The target is small ribosomal subunit protein uS15, with the sequence: MTTSSKEDLIKEFATKDGDTGSPEVQVALATHKILNLTLHLEQNPKDNHSRRGLLKVISKRRRIVNYLAEKDSDRYKDLIKKVNLSK

The starting binder is a nanobody (VHH), with the sequence: QVQLQESGGGLVQAGGSLRLSCTTSGRTSSILAVSWFRQAPGEEREFVGAISLTGSKHDYADSVKGRFTISRDNAKNTFYLQMNSLKTEDTAVYYCAARLDYGDDSTLDKRYWGQGTQVTVSS

Backbone model:
């Protein structure tokens, strides 16, 4: 089975047609990468390069989520529900 | 927090099969991946395999590839380890483990473990 493609994630989280860069899309792509890096690290726990990469993606996603929380509470609430994040 | 409980362990003849279950409860919607590990007496805990929450990616240790399969049943919050063509060297306590997405660095710091289930393969 193929993983949900980058394109499928963009379509699911897009706020309008053609949306490839909104906070929602960026968070979805970051969450996908977090999932993949986490799986990799379960088998390769000593891969510090990947571990540092995972920390960077988590931090980036956190900044985007916080930005949306400050700028648009309704979009923030919808996004958190879709990706199952709570703060 | 998430709780994990393994079941299905037991005594089995070499060449036989056994299916382990890992039932998850609590904050299960935040699970990123579920992994299986095993530990034989006097040995370090060894990675067996893992499945992403979506089920789209599986990884297995070389020693079990082709013989073990990990799957999930979303309706029951249950993950399975199907073990076929069992060998005496597969004898160990088997653990399931999960990592959760906390949205911050805690994601890297916490892995939740079950209590383990004994698998004994006799010749």

Residues are numbered sequentially along each chain, not by an antibody scheme. Every structure and binding change here is computed rather than measured.

The site is mostly helical. Target Ile34, Leu35 and Thr38 lie against Leu32 of the binder's CDR1, while target Arg51, Leu54, Leu55 and Ile58 meet the CDR3 loop. Target Glu42 forms salt bridges with binder Arg99 and Arg111 and a hydrogen bond with binder Ser35, and target Arg61 pairs with binder Asp101. Each trial is made from, and compared with, the best design so far, called the parent.

Trial 1, p.Ser35Arg + p.Arg111Pro, reduces predicted binding. In the parent, binder Ser35 in CDR1 and Arg111 in CDR3 both engage target Glu42. The variant cannot be placed reliably on the target, so its contacts are unknown. Arginine may be too large for the serine's space, and proline removes a positive charge while constraining the backbone. Either could be responsible, and neither is kept.

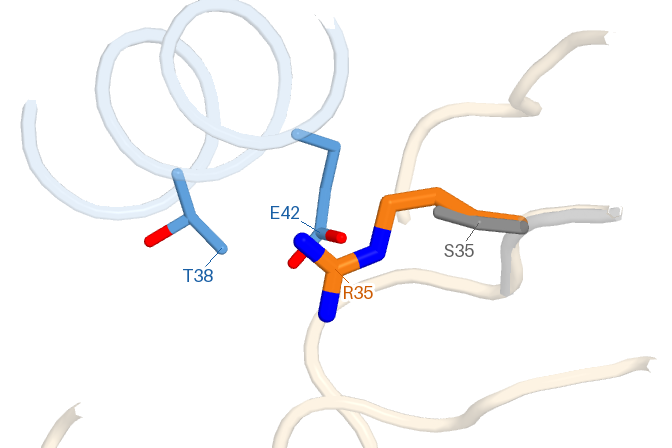
Binder p.Ser35Arg near target Thr38 and Glu42, with the variant laid onto the parent's pose, the old side chain in gray, the new one in orange and target residues in blue. In every panel, a dashed line is a polar contact in that particular model; a bond that most other predictions lack is treated as absent in the text.

Trial 2, p.Asp101Val + p.Asp104Tyr, scores below the parent. Of these CDR3 aspartates, Asp101 forms the salt bridge to target Arg61, whereas Asp104 only grazes target Ile58. No dependable model of the new complex emerges. Valine cannot replace the charge pairing, which is a plausible cause, although the bulky tyrosine may also contribute.

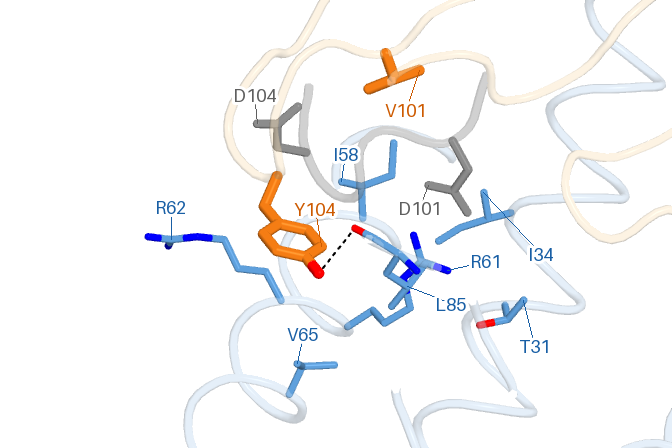
Binder p.Asp101Val + p.Asp104Tyr, with target residues including Ile58, Arg61 and Arg62.

In trial 3, p.Arg111Tyr is predicted to destabilize the complex. The CDR3 arginine offers target Glu42 a positive charge on a long, flexible side chain. Tyrosine is neutral and more rigid, and the variant's position on the target is uncertain. Because this substitution comes alone, it suggests more directly than trial 1 that the salt bridge matters.

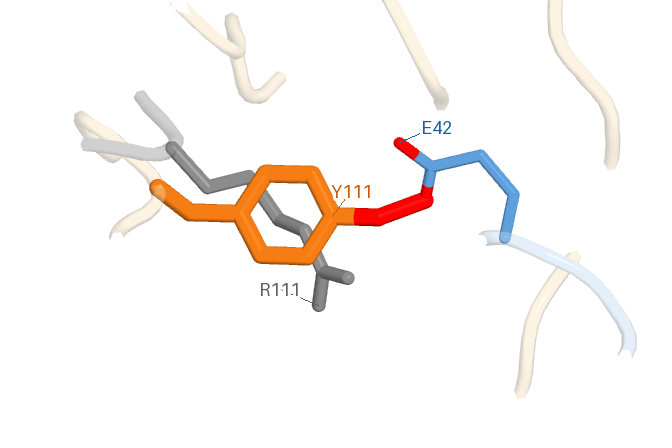
Binder p.Arg111Tyr beside target Glu42.

Trial 4, p.Arg27Leu + p.Ser52Phe, is expected to give a weaker binder. Arg27 in CDR1 merely brushes target Ser86, and Ser52 in CDR2 just reaches target Leu39. These faint contacts do not explain the loss, and the new arrangement is too uncertain to interpret. Phenylalanine might crowd the interface, but its effect cannot be separated from the loss of arginine.

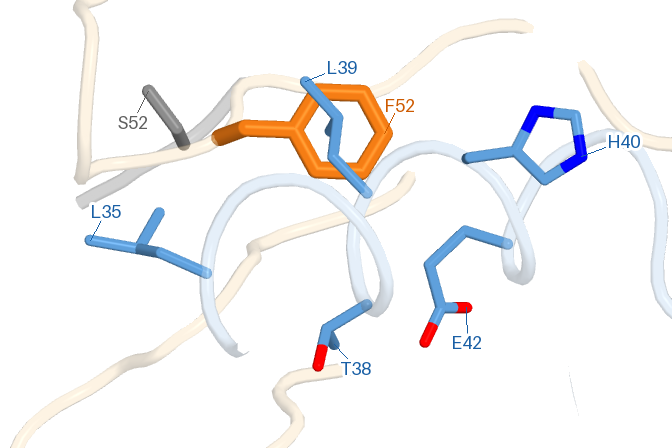
Binder p.Ser52Phe near target Leu35, Thr38 and Leu39, with the variant laid onto the parent's pose.

Trial 5, p.Ser30Ala, leaves predicted binding essentially unchanged. This CDR1 position makes only glancing contact with target Asn84, whether it holds serine or alanine. The hydroxyl therefore appears to contribute little in this parent. A tie is not carried forward, so the serine stays.

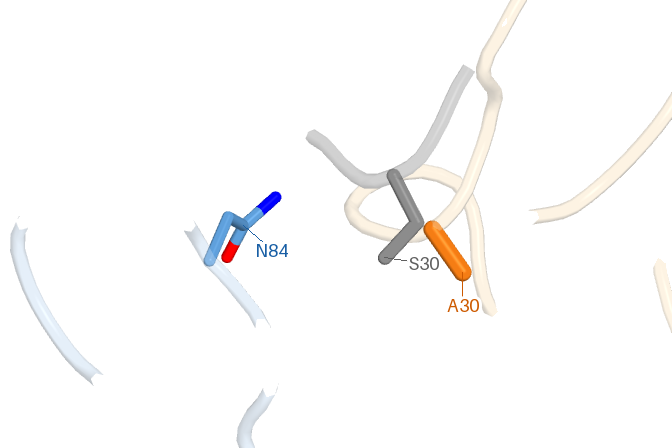
Binder p.Ser30Ala next to target Asn84.

Trial 6, p.Lys57Leu, scores about level with the parent. In CDR2, the lysine rests against target Leu39, while its replacement meets target Leu35, as does binder Ser52. A hydrogen bond to target Gln43 now comes from binder Asp59 instead of the backbone of binder Tyr60. Meanwhile, target Glu42 loses its hydrogen bond from binder Ser35 and its packing with binder Arg99. The gains and losses seem to cancel, and the lysine is retained.

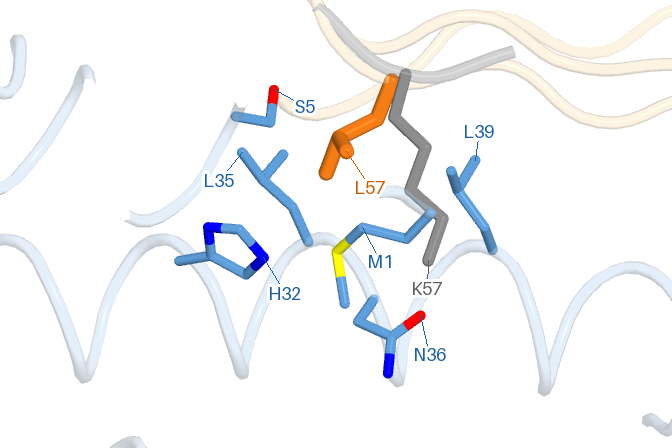
Binder p.Lys57Leu near target Leu35, Asn36 and Leu39, with the parent laid onto the new pose.

With p.Asp101Met in trial 7, predicted binding is reduced. Methionine is flexible and hydrophobic, with no charge to sustain this CDR3 position's salt bridge to target Arg61. How the variant sits is unclear, but the outcome shows that replacing binder Asp101 can be costly on its own.

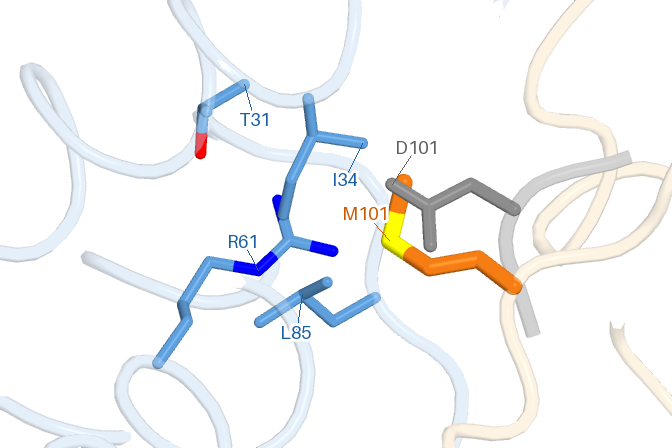
Binder p.Asp101Met among target Thr31, Ile34, Arg61 and Leu85.

Trial 8, p.Ser56Asn + p.Lys57Tyr, makes no clear difference to predicted binding. In CDR2, position 56 trades a marginal contact with target Thr3 for one with target Thr2. The tyrosine spreads across target Met1, Leu35 and Leu39, where the lysine covers only the last. The whole binder shifts, bringing its Phe37 and Arg111 against target Glu42 and its Leu108 against target Ile58. However, binder Leu32 leaves target Ile34, and binder Ser35 and Tyr60 lose their hydrogen bonds to the target. Broader packing apparently comes at the expense of existing contacts, and the pair is set aside.

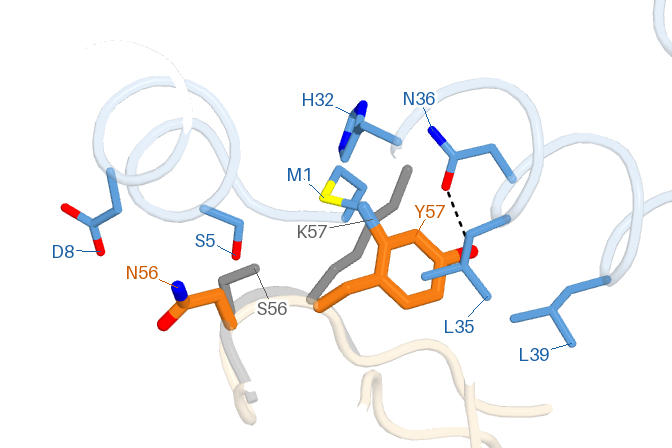
Binder p.Ser56Asn + p.Lys57Tyr near target Met1, Ser5, Leu35 and Leu39, with the parent laid onto the new pose.

Trial 9, p.Asp101Ser, is predicted to destabilize the complex. Serine keeps this CDR3 position polar, but it is short and cannot form the salt bridge to target Arg61. Although the new contacts cannot be determined, losses with both serine and methionine suggest that the negative charge is what counts.

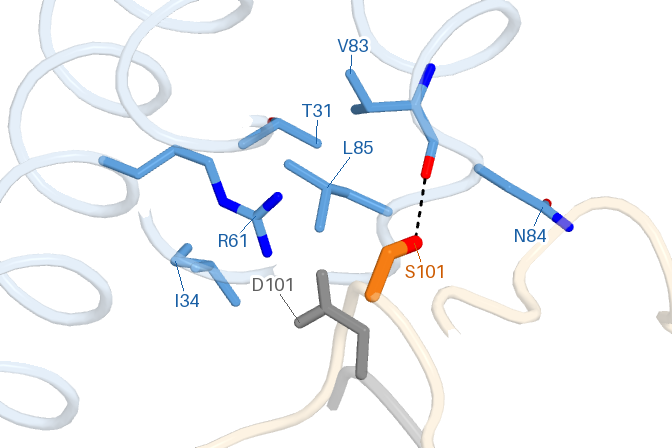
Binder p.Asp101Ser near target Arg61, Val83, Asn84 and Leu85.

In trial 10, p.Ala33Trp + p.Ile51Trp is expected to bind about as well as the parent. Ala33 in CDR1 has no consistent target contact, but tryptophan there lies against target Thr38, Leu39 and Glu42 and hydrogen-bonds to the threonine. In CDR2, position 51 loses its slight contact with target Leu39. Binder Phe37, Ala50 and Ser52 gain packing, while binder Lys57 leaves target Leu39 and the hydrogen bonds from binder Ser35 and Tyr60 again disappear. The added bulk seems only to redistribute interactions, and the starting design remains the parent.

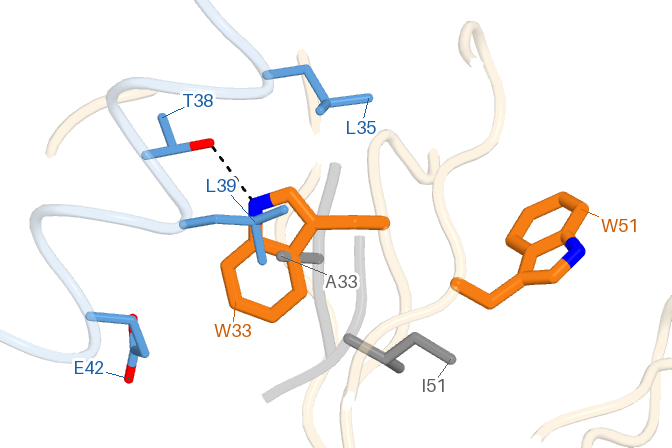
Binder p.Ala33Trp + p.Ile51Trp, with target Leu35, Thr38, Leu39 and Glu42.

Trial 11, p.Arg99Gly, scores below the parent. This CDR3 arginine lies along target Thr38 and Glu42 and forms a salt bridge with the glutamate. Glycine has no side chain for either job and may also loosen the loop. That is a likely explanation, though the variant yields no reliable structure to confirm it.

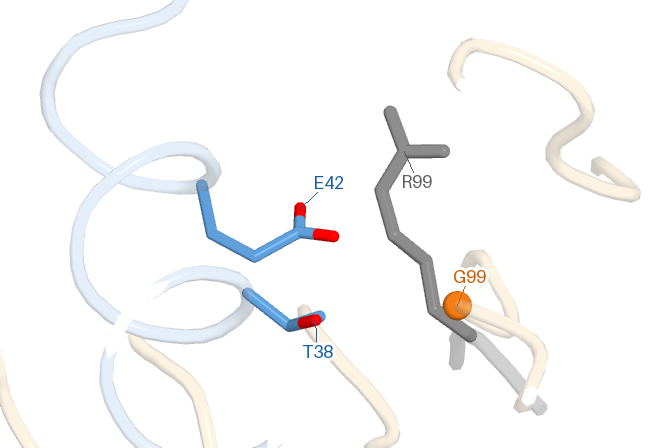
Binder p.Arg99Gly beside target Thr38 and Glu42.

With p.Asp105Lys in trial 12, predicted binding is greatly improved. Both side chains at this CDR3 position rest against target Leu55, and the lysine gains no salt bridge, so the local contacts do not explain the gain. The new interactions are at target Ser86, in the C-terminal tail: binder Ser30 hydrogen-bonds to its backbone, and binder Ser30 and Leu100 both settle against it. Reversing the charge may change how CDR3 sits and help the binder engage the tail. This variant becomes the parent.

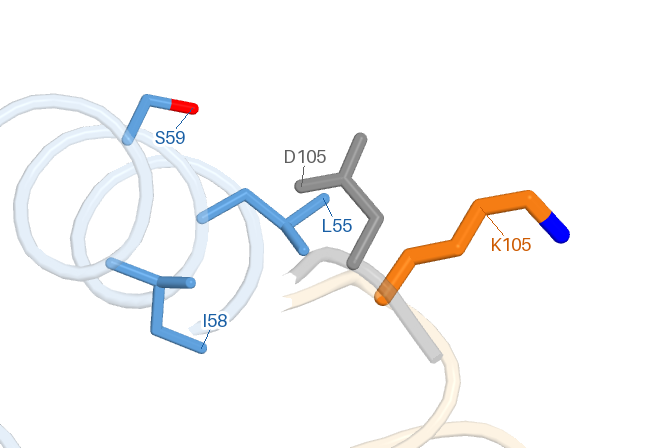
Binder p.Asp105Lys near target Leu55, Ile58 and Ser59.

Trial 13, p.Leu53Gly, is predicted to stabilize the complex. The CDR2 leucine only skims target Leu35, and glycine makes no lasting target contact, so no new interaction accounts for the result. Removing a little-used side chain, or freeing the backbone, may let the loop adopt a more comfortable shape. The glycine is carried forward with Lys105.

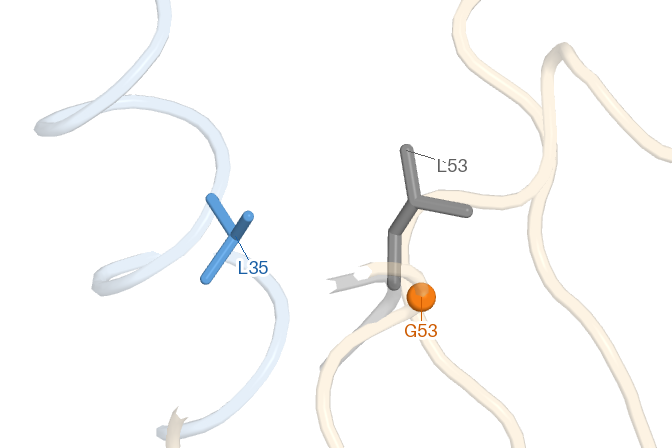
Binder p.Leu53Gly next to target Leu35.

Trial 14, p.Ser30Val + p.Leu32Val, is expected to give a weaker binder. In the current parent, Ser30 of CDR1 hydrogen-bonds to the backbone of target Asn84 and Ser86, whereas valine, lacking a hydroxyl, simply leans on the asparagine. At position 32, the shorter valine keeps target Leu35 and Thr38 but no longer reaches Ile34. Binder Thr54 gains contact with target Leu35, but binder Leu100 and Asp101 lose contacts with the tail. Either substitution could be at fault, and both are dropped.

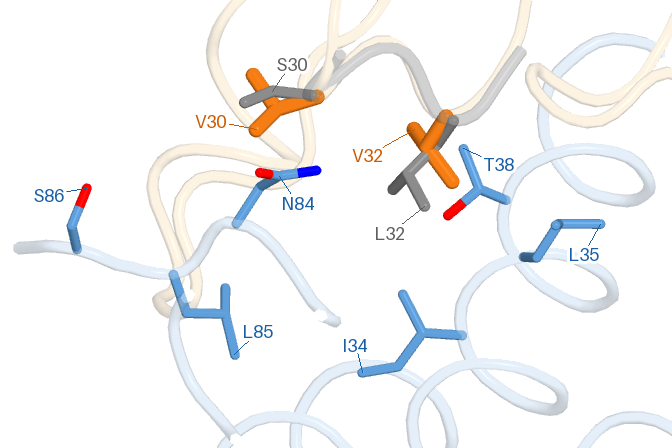
Binder p.Ser30Val + p.Leu32Val, with target Ile34, Leu35, Thr38, Asn84 and Ser86.

In trial 15, p.Asp101Asn reduces predicted binding. Asparagine has nearly the shape of the CDR3 aspartate but no charge. It keeps a backbone-to-backbone hydrogen bond with target Ser86 and adds a hydrogen bond to the backbone of target Val83, but the salt bridge to target Arg61 becomes a plain hydrogen bond and packing with target Leu85 is lost. Binder Tyr102 trades contact with target Lys87 for a backbone hydrogen bond to target Arg61, while binder Ser30 and Leu32 each lose an interaction. A loss with so close a mimic again points to the charge, and the aspartate stays.

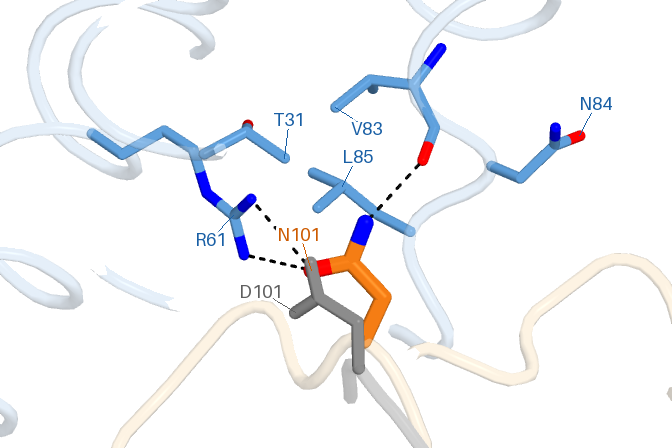
Binder p.Asp101Asn near target Arg61, Val83 and Leu85.

Trial 16, p.Ser56Asn + p.His58Ala, scores above the parent. In CDR2, the serine hardly reaches target Thr2, while the longer asparagine sits against target Ser5. Alanine gives up the histidine's faint contact with target Leu39, and binder Ala50 comes against target Glu42. The extra packing may explain the gain. Asn56 also appears in the tie of trial 8, with a different partner and parent, so neither substitution can take sole credit. Both are kept.

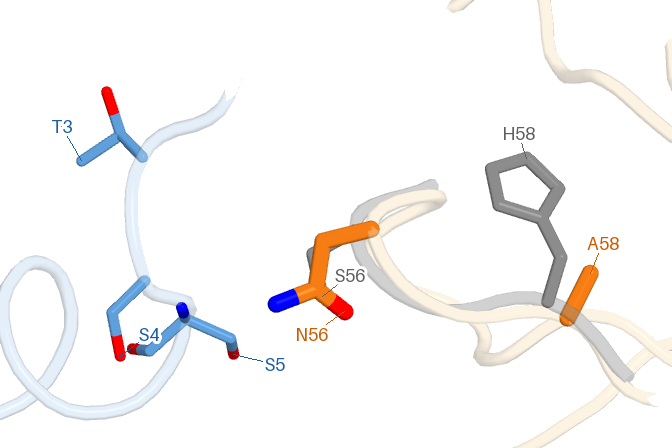
Binder p.Ser56Asn + p.His58Ala, with target Thr3, Ser4 and Ser5.

The best design overall carries p.Leu53Gly + p.Ser56Asn + p.His58Ala + p.Asp105Lys. It scores far above the start, and its interface is modelled with confidence. Its sequence is: QVQLQESGGGLVQAGGSLRLSCTTSGRTSSILAVSWFRQAPGEEREFVGAISGTGNKADYADSVKGRFTISRDNAKNTFYLQMNSLKTEDTAVYYCAARLDYGDKSTLDKRYWGQGTQVTVSS

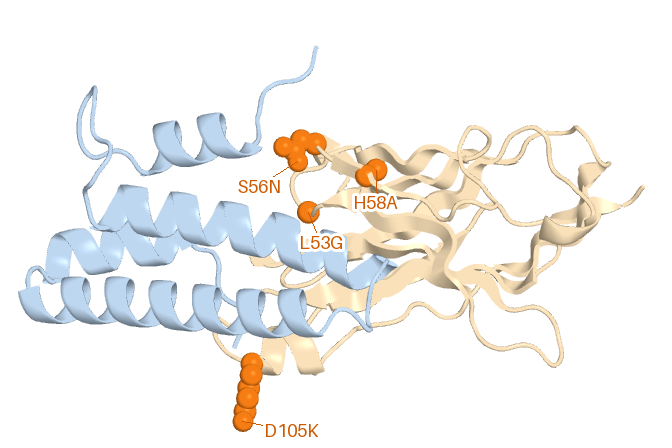
The whole final complex, with the target in pale blue, the binder in pale orange and the side chains that differ from the start as orange spheres.

The predictions favor a binder that matches two target charges, with arginines at binder positions 99 and 111 for target Glu42 and aspartate at 101 for target Arg61. Hydrophobic packing surrounds these pairs: binder Leu32 covers target Ile34, Leu35 and Thr38, and binder Leu108 covers target Arg51, Leu54 and Leu55. Lysine at binder position 105 brings the largest predicted gain, and in its presence the hydroxyl of binder Ser30 engages the target's tail. In CDR2, the predictions prefer glycine at 53 and the combination of asparagine at 56 with alanine at 58. They argue against removing the charge at 99, 101 or 111, or placing valines at 30 and 32 together, and show no net benefit from the hydrophobic replacements tried at 33, 51 and 57.